Biochemist: The target is the bacterial small ribosomal subunit protein bS6: MRYYETIFIVHPNLNEEECKEVVRKFGGLLERYKGALVKVEEWGNQRLAYQVKKSDRGHFVLMGFCADPGLVPEFERDLKLDDRVLKFQTVKVSDHADPNEMIQKQNEGKKQEVSEAPAALPSEVPAEQPAEEVKADVRQE

The starting binder has 66 residues: QEEEEMEEMAEEFLEFMAATLAVFGENGEEFFSSVESSLSQAESLEEINEVMVEHMRIFKEAMRNQ

The two are predicted to dock like this:
């Protein structure tokens, strides 16, 4: 399998629930097409340089996924046909990817960021180990 | 055939970056010029893909740092 990343832009007129519905649809399509969803990042509403489908803003979503190359055209066809999607772009990030390793790496990066040396992802707070954040800081007032 | 595919990949990527370069604020024109220049120098589908990967990485960093 290969690793791809797709950014797609959702119409800003959708409320939060409607936007999550779009995200679930395309995440589900990746699984239906025998791909493996690795990560989803929602980047919020951003201004566009010019109007796309009469909108000058959009909700940006990044999906990272593993798939065989034949999936990408089908996935993009569905993106193109969905009126809620303003634009999209897919990039092949790696020619070789194991879905299980990619998913595990994503999960480890999320949990072990503070315990790992900041070589792969510069930790903004290398001294604040996970234990300090969970030390029942009651001020939180 | 490969030349047509190269032109289509480059054009699609440029169209996406042109629509979304406002993410870079005042740096958008410089970023877009980098994409155009790098794509124009690519001599294969793999080189176009490498340009796209590098500029997507920069795009993602810009989005995450906002």
């Amino acid at each position: 399998m290969r690793y791809y990343e797709t950014i797609f832009i959702v119409h800003p007129n959708l409320n939060e629930e409607e936007c999550k519905e779009v995200v679930r649809k395309f995440g589900g399509l990746l699984e239906r097409y025998k791909g493996a969803l690795v990560k989803v990042e929602e980047w919020g509403n951003q201004r566009l340089a010019y109007q796309v489908k009469k909108s000058d803003r959009g909700h940006f979503v990044l999906m990272g996924f593993c798939a065989d190359p034949g999936l990408v055209p089908e996935f993009e066809r569905d993106l193109k046909l969905d009126d809620r999607v303003l634009k999209f772009q897919t990039v092949k990030v790696s020619d070789h990817a194991d879905p299980n390793e990619m998913i595990q790496k994503q999960n480890e990066g999320k949990k072990q960021e503070v315990s790992e040396a900041p070589a792969a992802l510069p930790s903004e707070v290398p001294a604040e180990q996970p234990a300090e954040e969970v030390k029942a800081d009651v001020r939180q007032e | 055939q490969e030349e047509e595919e190269m032109e289509e990949m480059a054009e699609e990527f440029l169209e996406f970056m042109a629509a979304t370069l406002a993410v870079f604020g005042e740096n958008g024109e410089e970023f877009f010029s980098s994409v155009e220049s790098s794509l124009s120098q690519a001599e294969s589908l793999e080189e176009i893909n490498e340009v796209m990967v590098e500029h997507m990485r920069i795009f993602k960093e810009a989005m995450r740092n906002q």

How does it sit?

Structural biologist: Helices 1 and 3 lie against the target's strands and neighbouring loops. Binder Phe16 rests on target Ile7, Ile9, Phe88 and Gln89, while binder Met56, Phe59 and Met63 together cover target Val91, Ile7, Trp43 and Phe60. All structures and binding outcomes here are computed rather than measured.

Biochemist: What's the binding outcome of glycine in place of binder Ala18, valine for Ala19, alanine for Leu45 and glutamate for Asn49?

Structural biologist: A predicted reduction. On helix 1, Val19 reaches target Leu48 and Val52 but leaves Lys87. On helix 3, Glu49 trades a hydrogen bond to target Lys92's backbone for a salt bridge. Neither exchange is tested alone. The start remains the baseline.

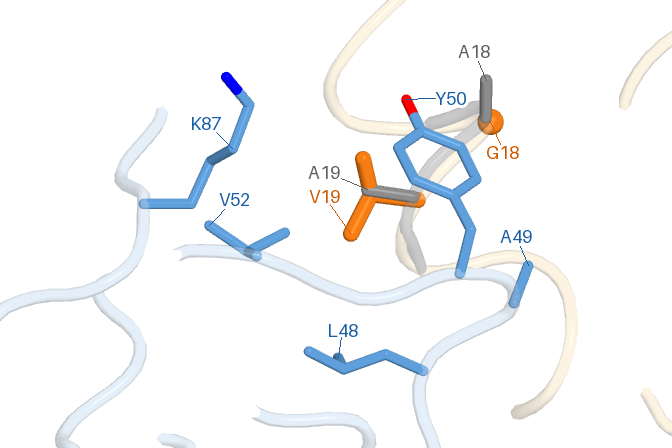
Valine for Ala19 and glycine for Ala18 near target Leu48, Ala49, Tyr50 and Lys87, with old side chains gray, new ones orange and target residues blue. In every panel, a dashed line is a polar contact in that particular model; the discussion ignores those that don't recur across predictions.

Biochemist: Judge glutamine in place of Ala18, valine for Ala19, leucine for Ala22 and glutamate for Met63: does binding drop?

Structural biologist: Yes, sharply, in the prediction. Leu22 lies against target Arg47 through Ala49, but Glu63, despite hydrogen-bonding to target Gln46, loses target Phe60. A charge probably suits that aromatic patch poorly.

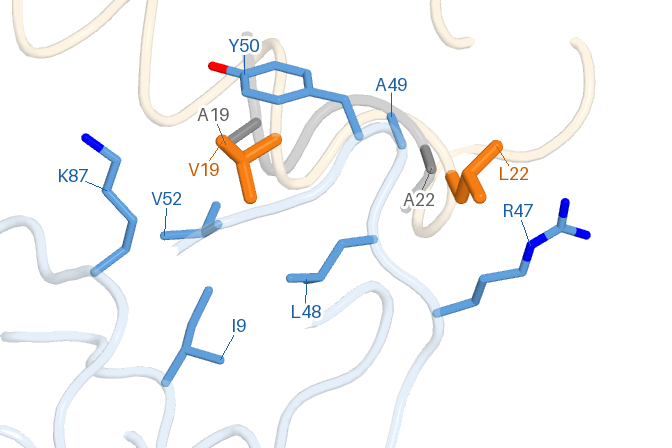
Valine for Ala19 and leucine for Ala22 beside target Arg47 through Tyr50.

Biochemist: Predict the consequence of alanine in place of Thr20, proline for Val23 and serine for Lys60.

Structural biologist: Probably stronger engagement, and this becomes the baseline. Ala20 still touches target Phe60, and Pro23 grazes target Gln46. Ser60 keeps target Trp43, giving up a salt bridge with target Glu5 but escaping repulsion from Lys39. The binder shifts, so smaller side chains may let it settle differently.

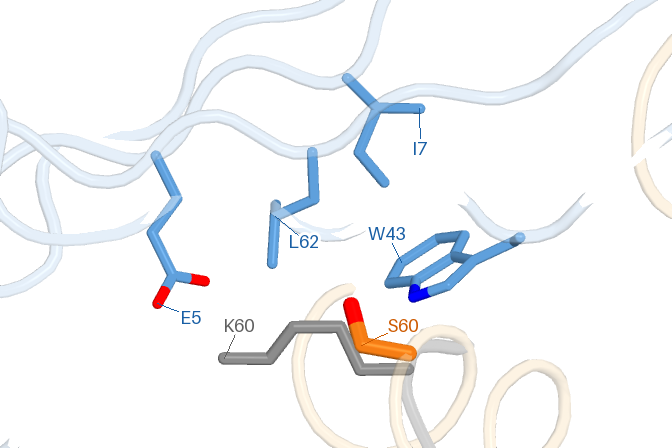
Serine for Lys60 near target Glu5, Trp43 and Leu62.

Biochemist: Briefly, what follows from arginine in place of Glu4, aspartate for Glu15 and glutamate for Asn49?

Structural biologist: No predicted change, so the baseline stays. Asp15 keeps the salt bridge to target Lys87 and adds a hydrogen bond to Tyr50, while Glu49 again swaps its backbone bond for a salt bridge with target Lys92. Arg4 makes no lasting contact.

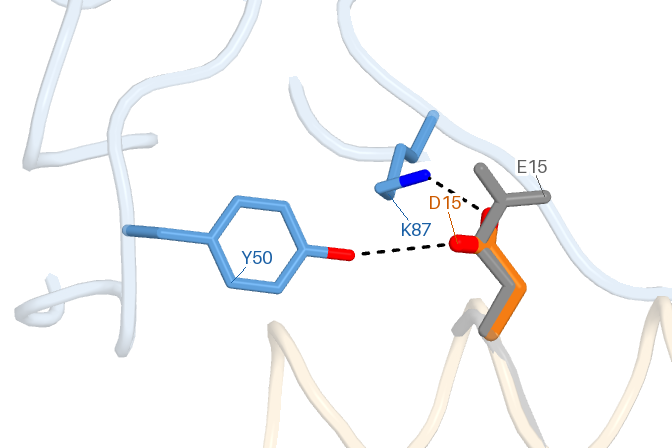
Aspartate for Glu15 beside target Tyr50 and Lys87.

Biochemist: Estimate the effect on binding of aspartate in place of Glu15, glycine for both Ala18 and Ala22, and proline for Glu29.

Structural biologist: It likely improves, and all four mutations carry forward. Asp15 preserves glutamate's contacts, the glycines only skim the target around Ala49, and Pro29 sits away on helix 2. The pose shifts, bringing binder Phe59 back onto target Trp43 and Phe60, and binder Pro23 onto target Gln46. That seating may explain the gain.

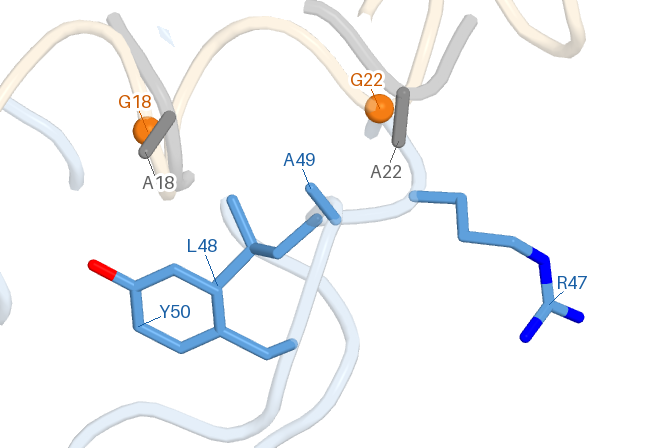
Glycine for Ala22 and Ala18 beside target Arg47 through Tyr50.

Biochemist: What comes of arginine in place of Glu4, serine for Glu26 and alanine for Glu30?

Structural biologist: No meaningful shift is predicted, and the baseline stands. None of these positions steadily touches the target, before or after.

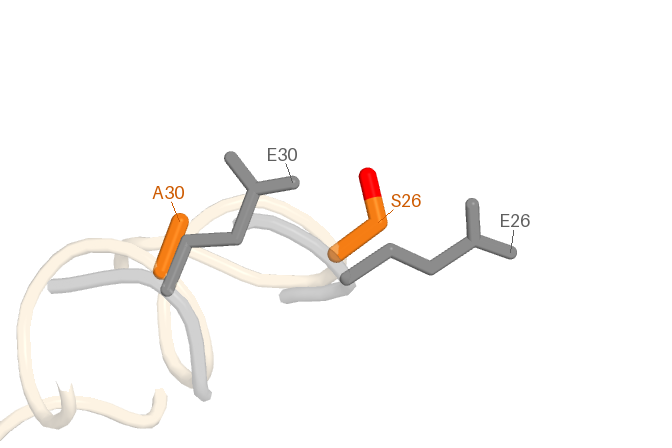
Serine for Glu26 and alanine for Glu30, with no target residue close enough to draw.

Biochemist: With isoleucine in place of Phe13, asparagine for Asp15 and leucine for Phe16, does binding drop?

Structural biologist: Yes, the modelled drop is large. Ile13 still meets target Gln89, but neutral Asn15 loses the salt bridge to target Lys87, and Leu16 no longer reaches target Ile7 or Phe88. Both losses plausibly matter.

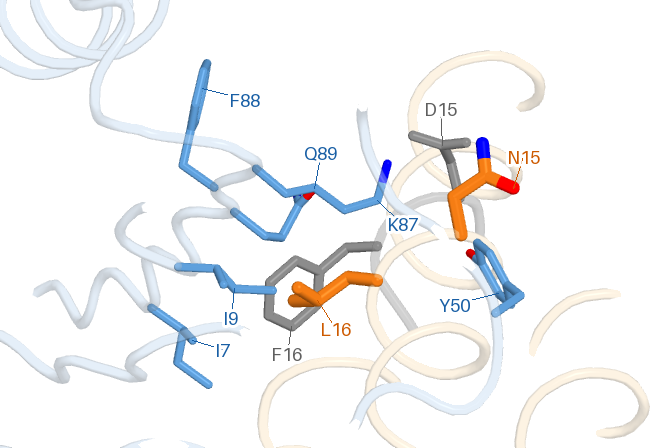
Leucine for Phe16 and asparagine for Asp15 near target Ile7, Tyr50, Lys87 and Phe88.

Biochemist: Predict the consequence of leucine in place of Phe13, arginine for Glu46 and alanine for Arg64.

Structural biologist: Probably weaker engagement. Leu13 stays on target Gln89, but helix 3 loses salt bridges at both ends, to target Lys92 and Glu41. That seemingly outweighs relieving the repulsion from target Asp95 and Lys39.

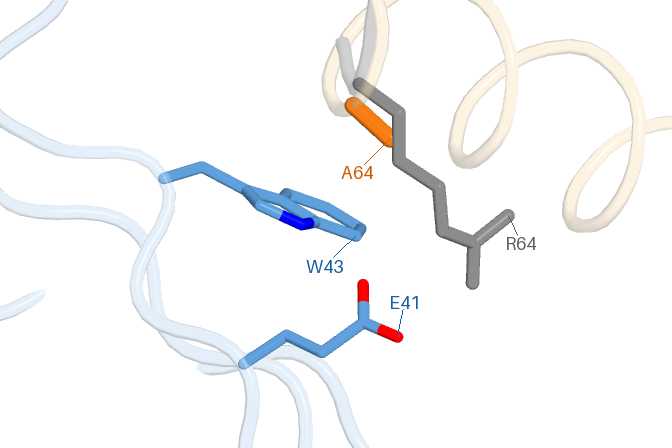
Alanine for Arg64 near target Glu41 and Trp43, with the old binder laid onto the new pose.

Biochemist: Sum up arginine in place of Asn49, methionine for Phe59 and isoleucine for Arg64.

Structural biologist: A steep predicted decline. Arg49 bonds to the target backbone but brings positive charge beside target Lys92. Met59 loses target Ile7, and Ile64 cannot pair with target Glu41. Any of these could contribute.

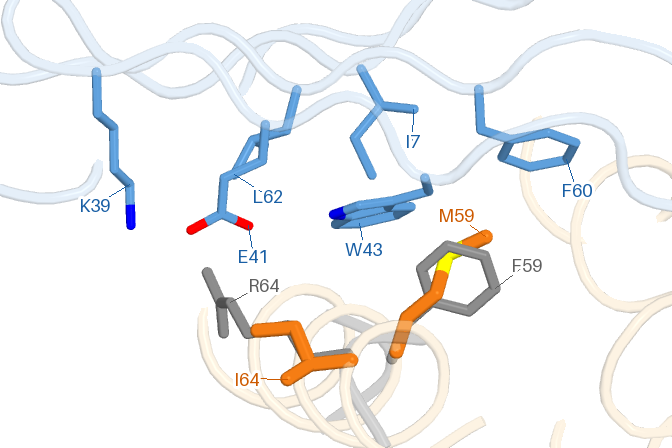
Methionine for Phe59 and isoleucine for Arg64 near target Ile7, Glu41, Trp43 and Phe60.

Biochemist: Estimate the effect of tyrosine in place of Glu12, glutamate for Met56 and leucine for Phe59.

Structural biologist: It likely impairs binding severely. Tyr12 gains a hydrogen bond to target Phe88's backbone, but Glu56 puts a charge against the target's nonpolar Ile7 and Val91, near its acidic Glu5. Leu59 loses target Trp43 and Phe60, suggesting it is too small.

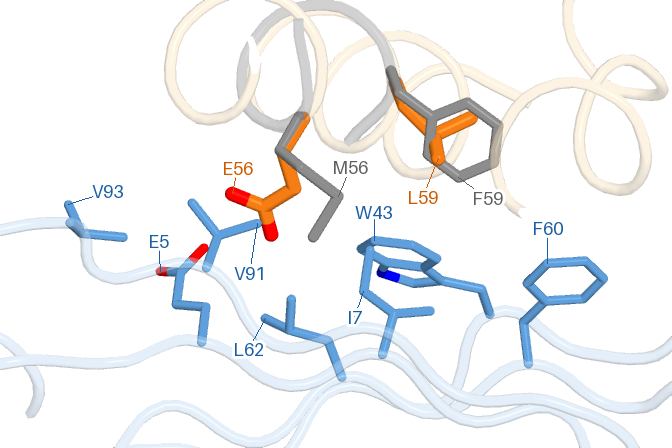
Glutamate for Met56 and leucine for Phe59 near target Glu5, Ile7, Trp43 and Val91.

Biochemist: What's the outcome of tyrosine in place of both Met63 and Arg64, with threonine for Gln66?

Structural biologist: A large predicted reduction. Tyr63 misses target Phe60, which flexible methionine reached. Tyr64 offers target Glu41 a hydrogen bond instead of a salt bridge, and the shorter Thr66 loses the bond to target Gln46.

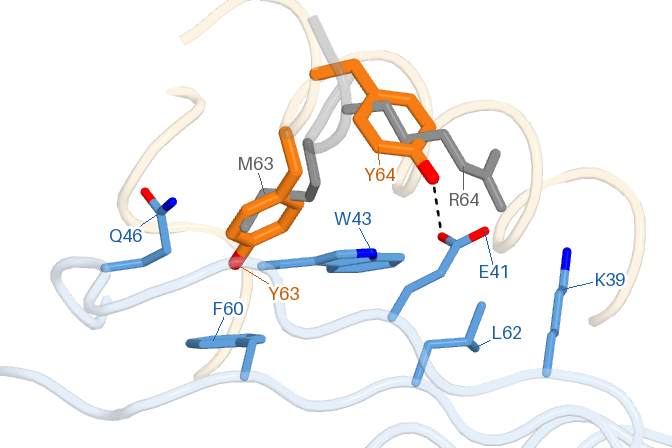
Tyrosine for Met63 and Arg64 near target Glu41, Trp43, Gln46 and Phe60.

Biochemist: Judge leucine in place of Glu12, histidine for Phe16 and arginine for Ala19: does binding drop?

Structural biologist: Yes, heavily, as modelled. Position 12 still only brushes target Gln89. Polar His16 bonds to target Phe88's backbone but abandons Ile7 and Ile9. Arg19 loses the backbone pairing with target Ala49, perhaps through its bulk.

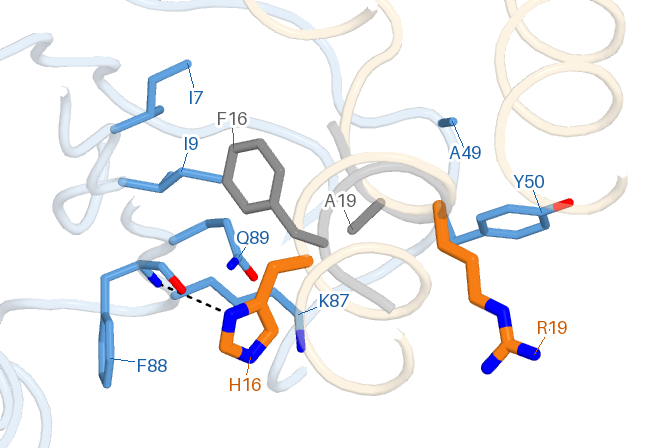
Histidine for Phe16 and arginine for Ala19 near target Ile7, Ile9, Ala49 and Tyr50.

Biochemist: Predict the consequence of tyrosine in place of Phe13, methionine for Phe16 and phenylalanine for Ala20.

Structural biologist: Probably much weaker engagement. Tyr13 keeps target Gln89. Phe20 takes over target Ile7 and Ile9 from position 16, while binder Met63 loses target Phe60. Apparently, covering the isoleucines from elsewhere isn't enough.

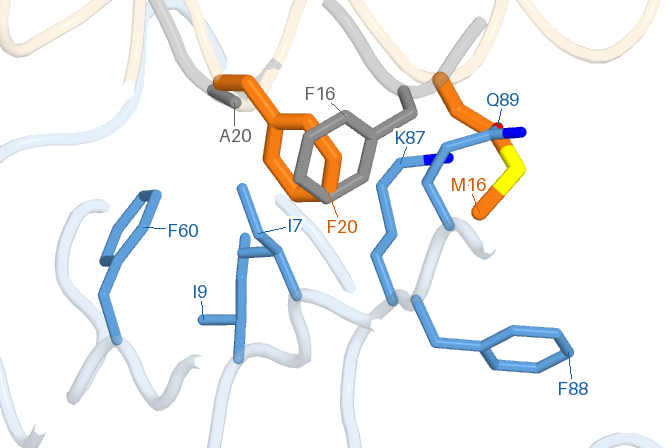
Methionine for Phe16 and phenylalanine for Ala20 near target Ile7, Ile9 and Phe60.

Biochemist: Briefly describe asparagine in place of Phe13, threonine for Phe16, leucine for Gly18 and glutamine for Glu46.

Structural biologist: A large computed decline. Asn13 and Thr16 bond to the backbone of target Thr90 and Phe88, and Leu18 meets target Tyr50. Yet position 16 loses both target isoleucines, and the salt bridge to target Lys92 disappears. The hydrogen bonds seem poor compensation.

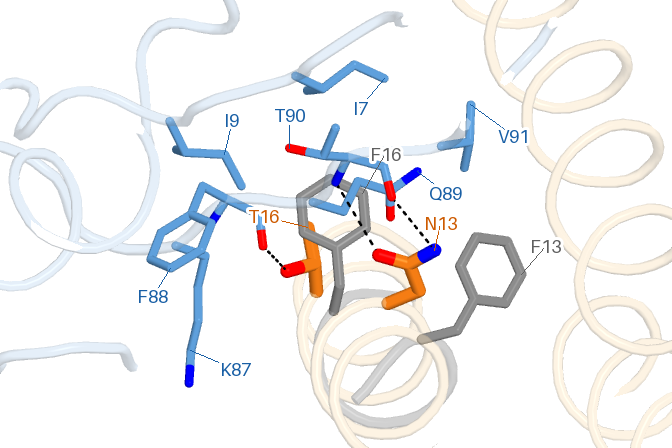
Threonine for Phe16 and asparagine for Phe13 near target Ile7, Ile9, Phe88 and Thr90.

Biochemist: Estimate the effect of leucine in place of Phe13, asparagine for Gly18 and alanine for Val53.

Structural biologist: It likely impairs binding greatly. Leu13 retains target Gln89 and Asn18 meets target Tyr50, but Ala53 hardly reaches target Val91, which binder Met52 also leaves. Thinner nonpolar cover may contribute, though these contacts don't fully explain such a fall.

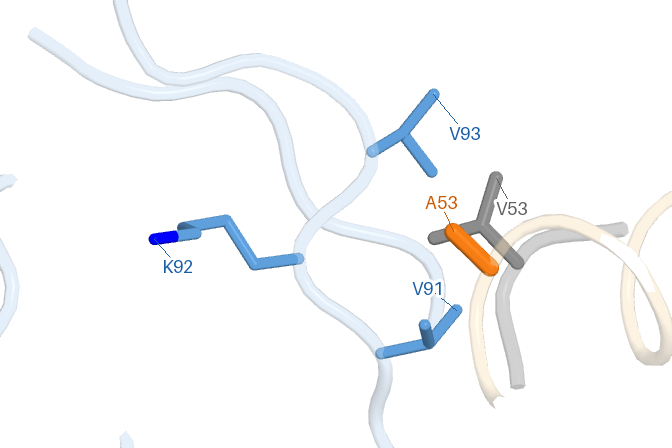
Alanine for Val53 near target Val91, Lys92 and Val93.

Biochemist: What's the outcome of histidine in place of Glu46, tyrosine for Ser60, isoleucine for Met63 and lysine for Arg64?

Structural biologist: A large predicted reduction. Tyr60 adds contacts with target Glu5, Ile7 and Leu62, and Lys64 still pairs with target Glu41. However, His46 loses target Lys92, and Ile63 loses target Gln46 and Phe60. Tyrosine's bulk may hold the helix away.

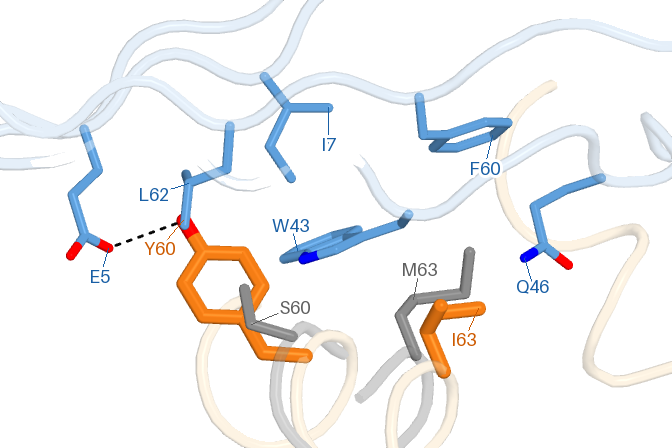
Tyrosine for Ser60 and isoleucine for Met63 near target Glu5, Trp43, Gln46 and Phe60.

Biochemist: Which design comes out best?

Structural biologist: The baseline carrying Asp15, Gly18, Ala20, Gly22, Pro23, Pro29 and Ser60. Its interface is confidently modelled, and it is predicted to bind better than the start: QEEEEMEEMAEEFLDFMGAALGPFGENGPEFFSSVESSLSQAESLEEINEVMVEHMRIFSEAMRNQ

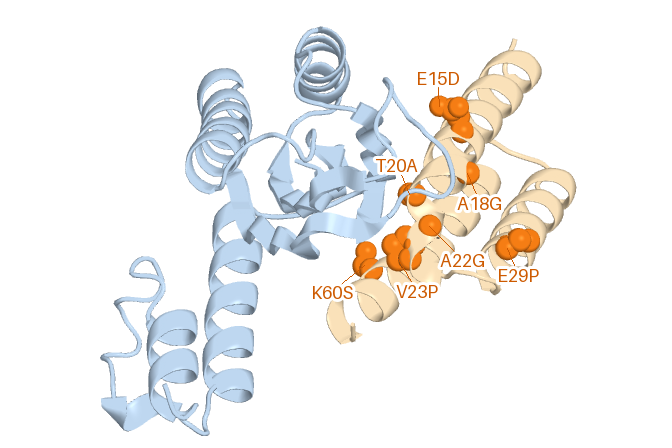
The final complex, with the target pale blue, the binder pale orange and side chains that differ from the start as orange spheres.

Biochemist: So what does this target want?

Structural biologist: The predictions favor a nonpolar centre: binder Phe16 on target Ile7 and Ile9, binder Met52, Val53 and Met56 on target Val91, and binder Phe59 and Met63 on target Trp43 and Phe60. Around it, they favor acids at binder positions 15 and 46 facing target Lys87 and Lys92, and a base at 64 facing target Glu41. Small residues suit binder positions 18, 19, 20, 22 and 60.

Mutations always come in groups, so individual roles are inferences. Still, the predictions argue against replacing binder Phe16 or Phe59, putting charges into the nonpolar centre, or adding bulk merely to make more contacts.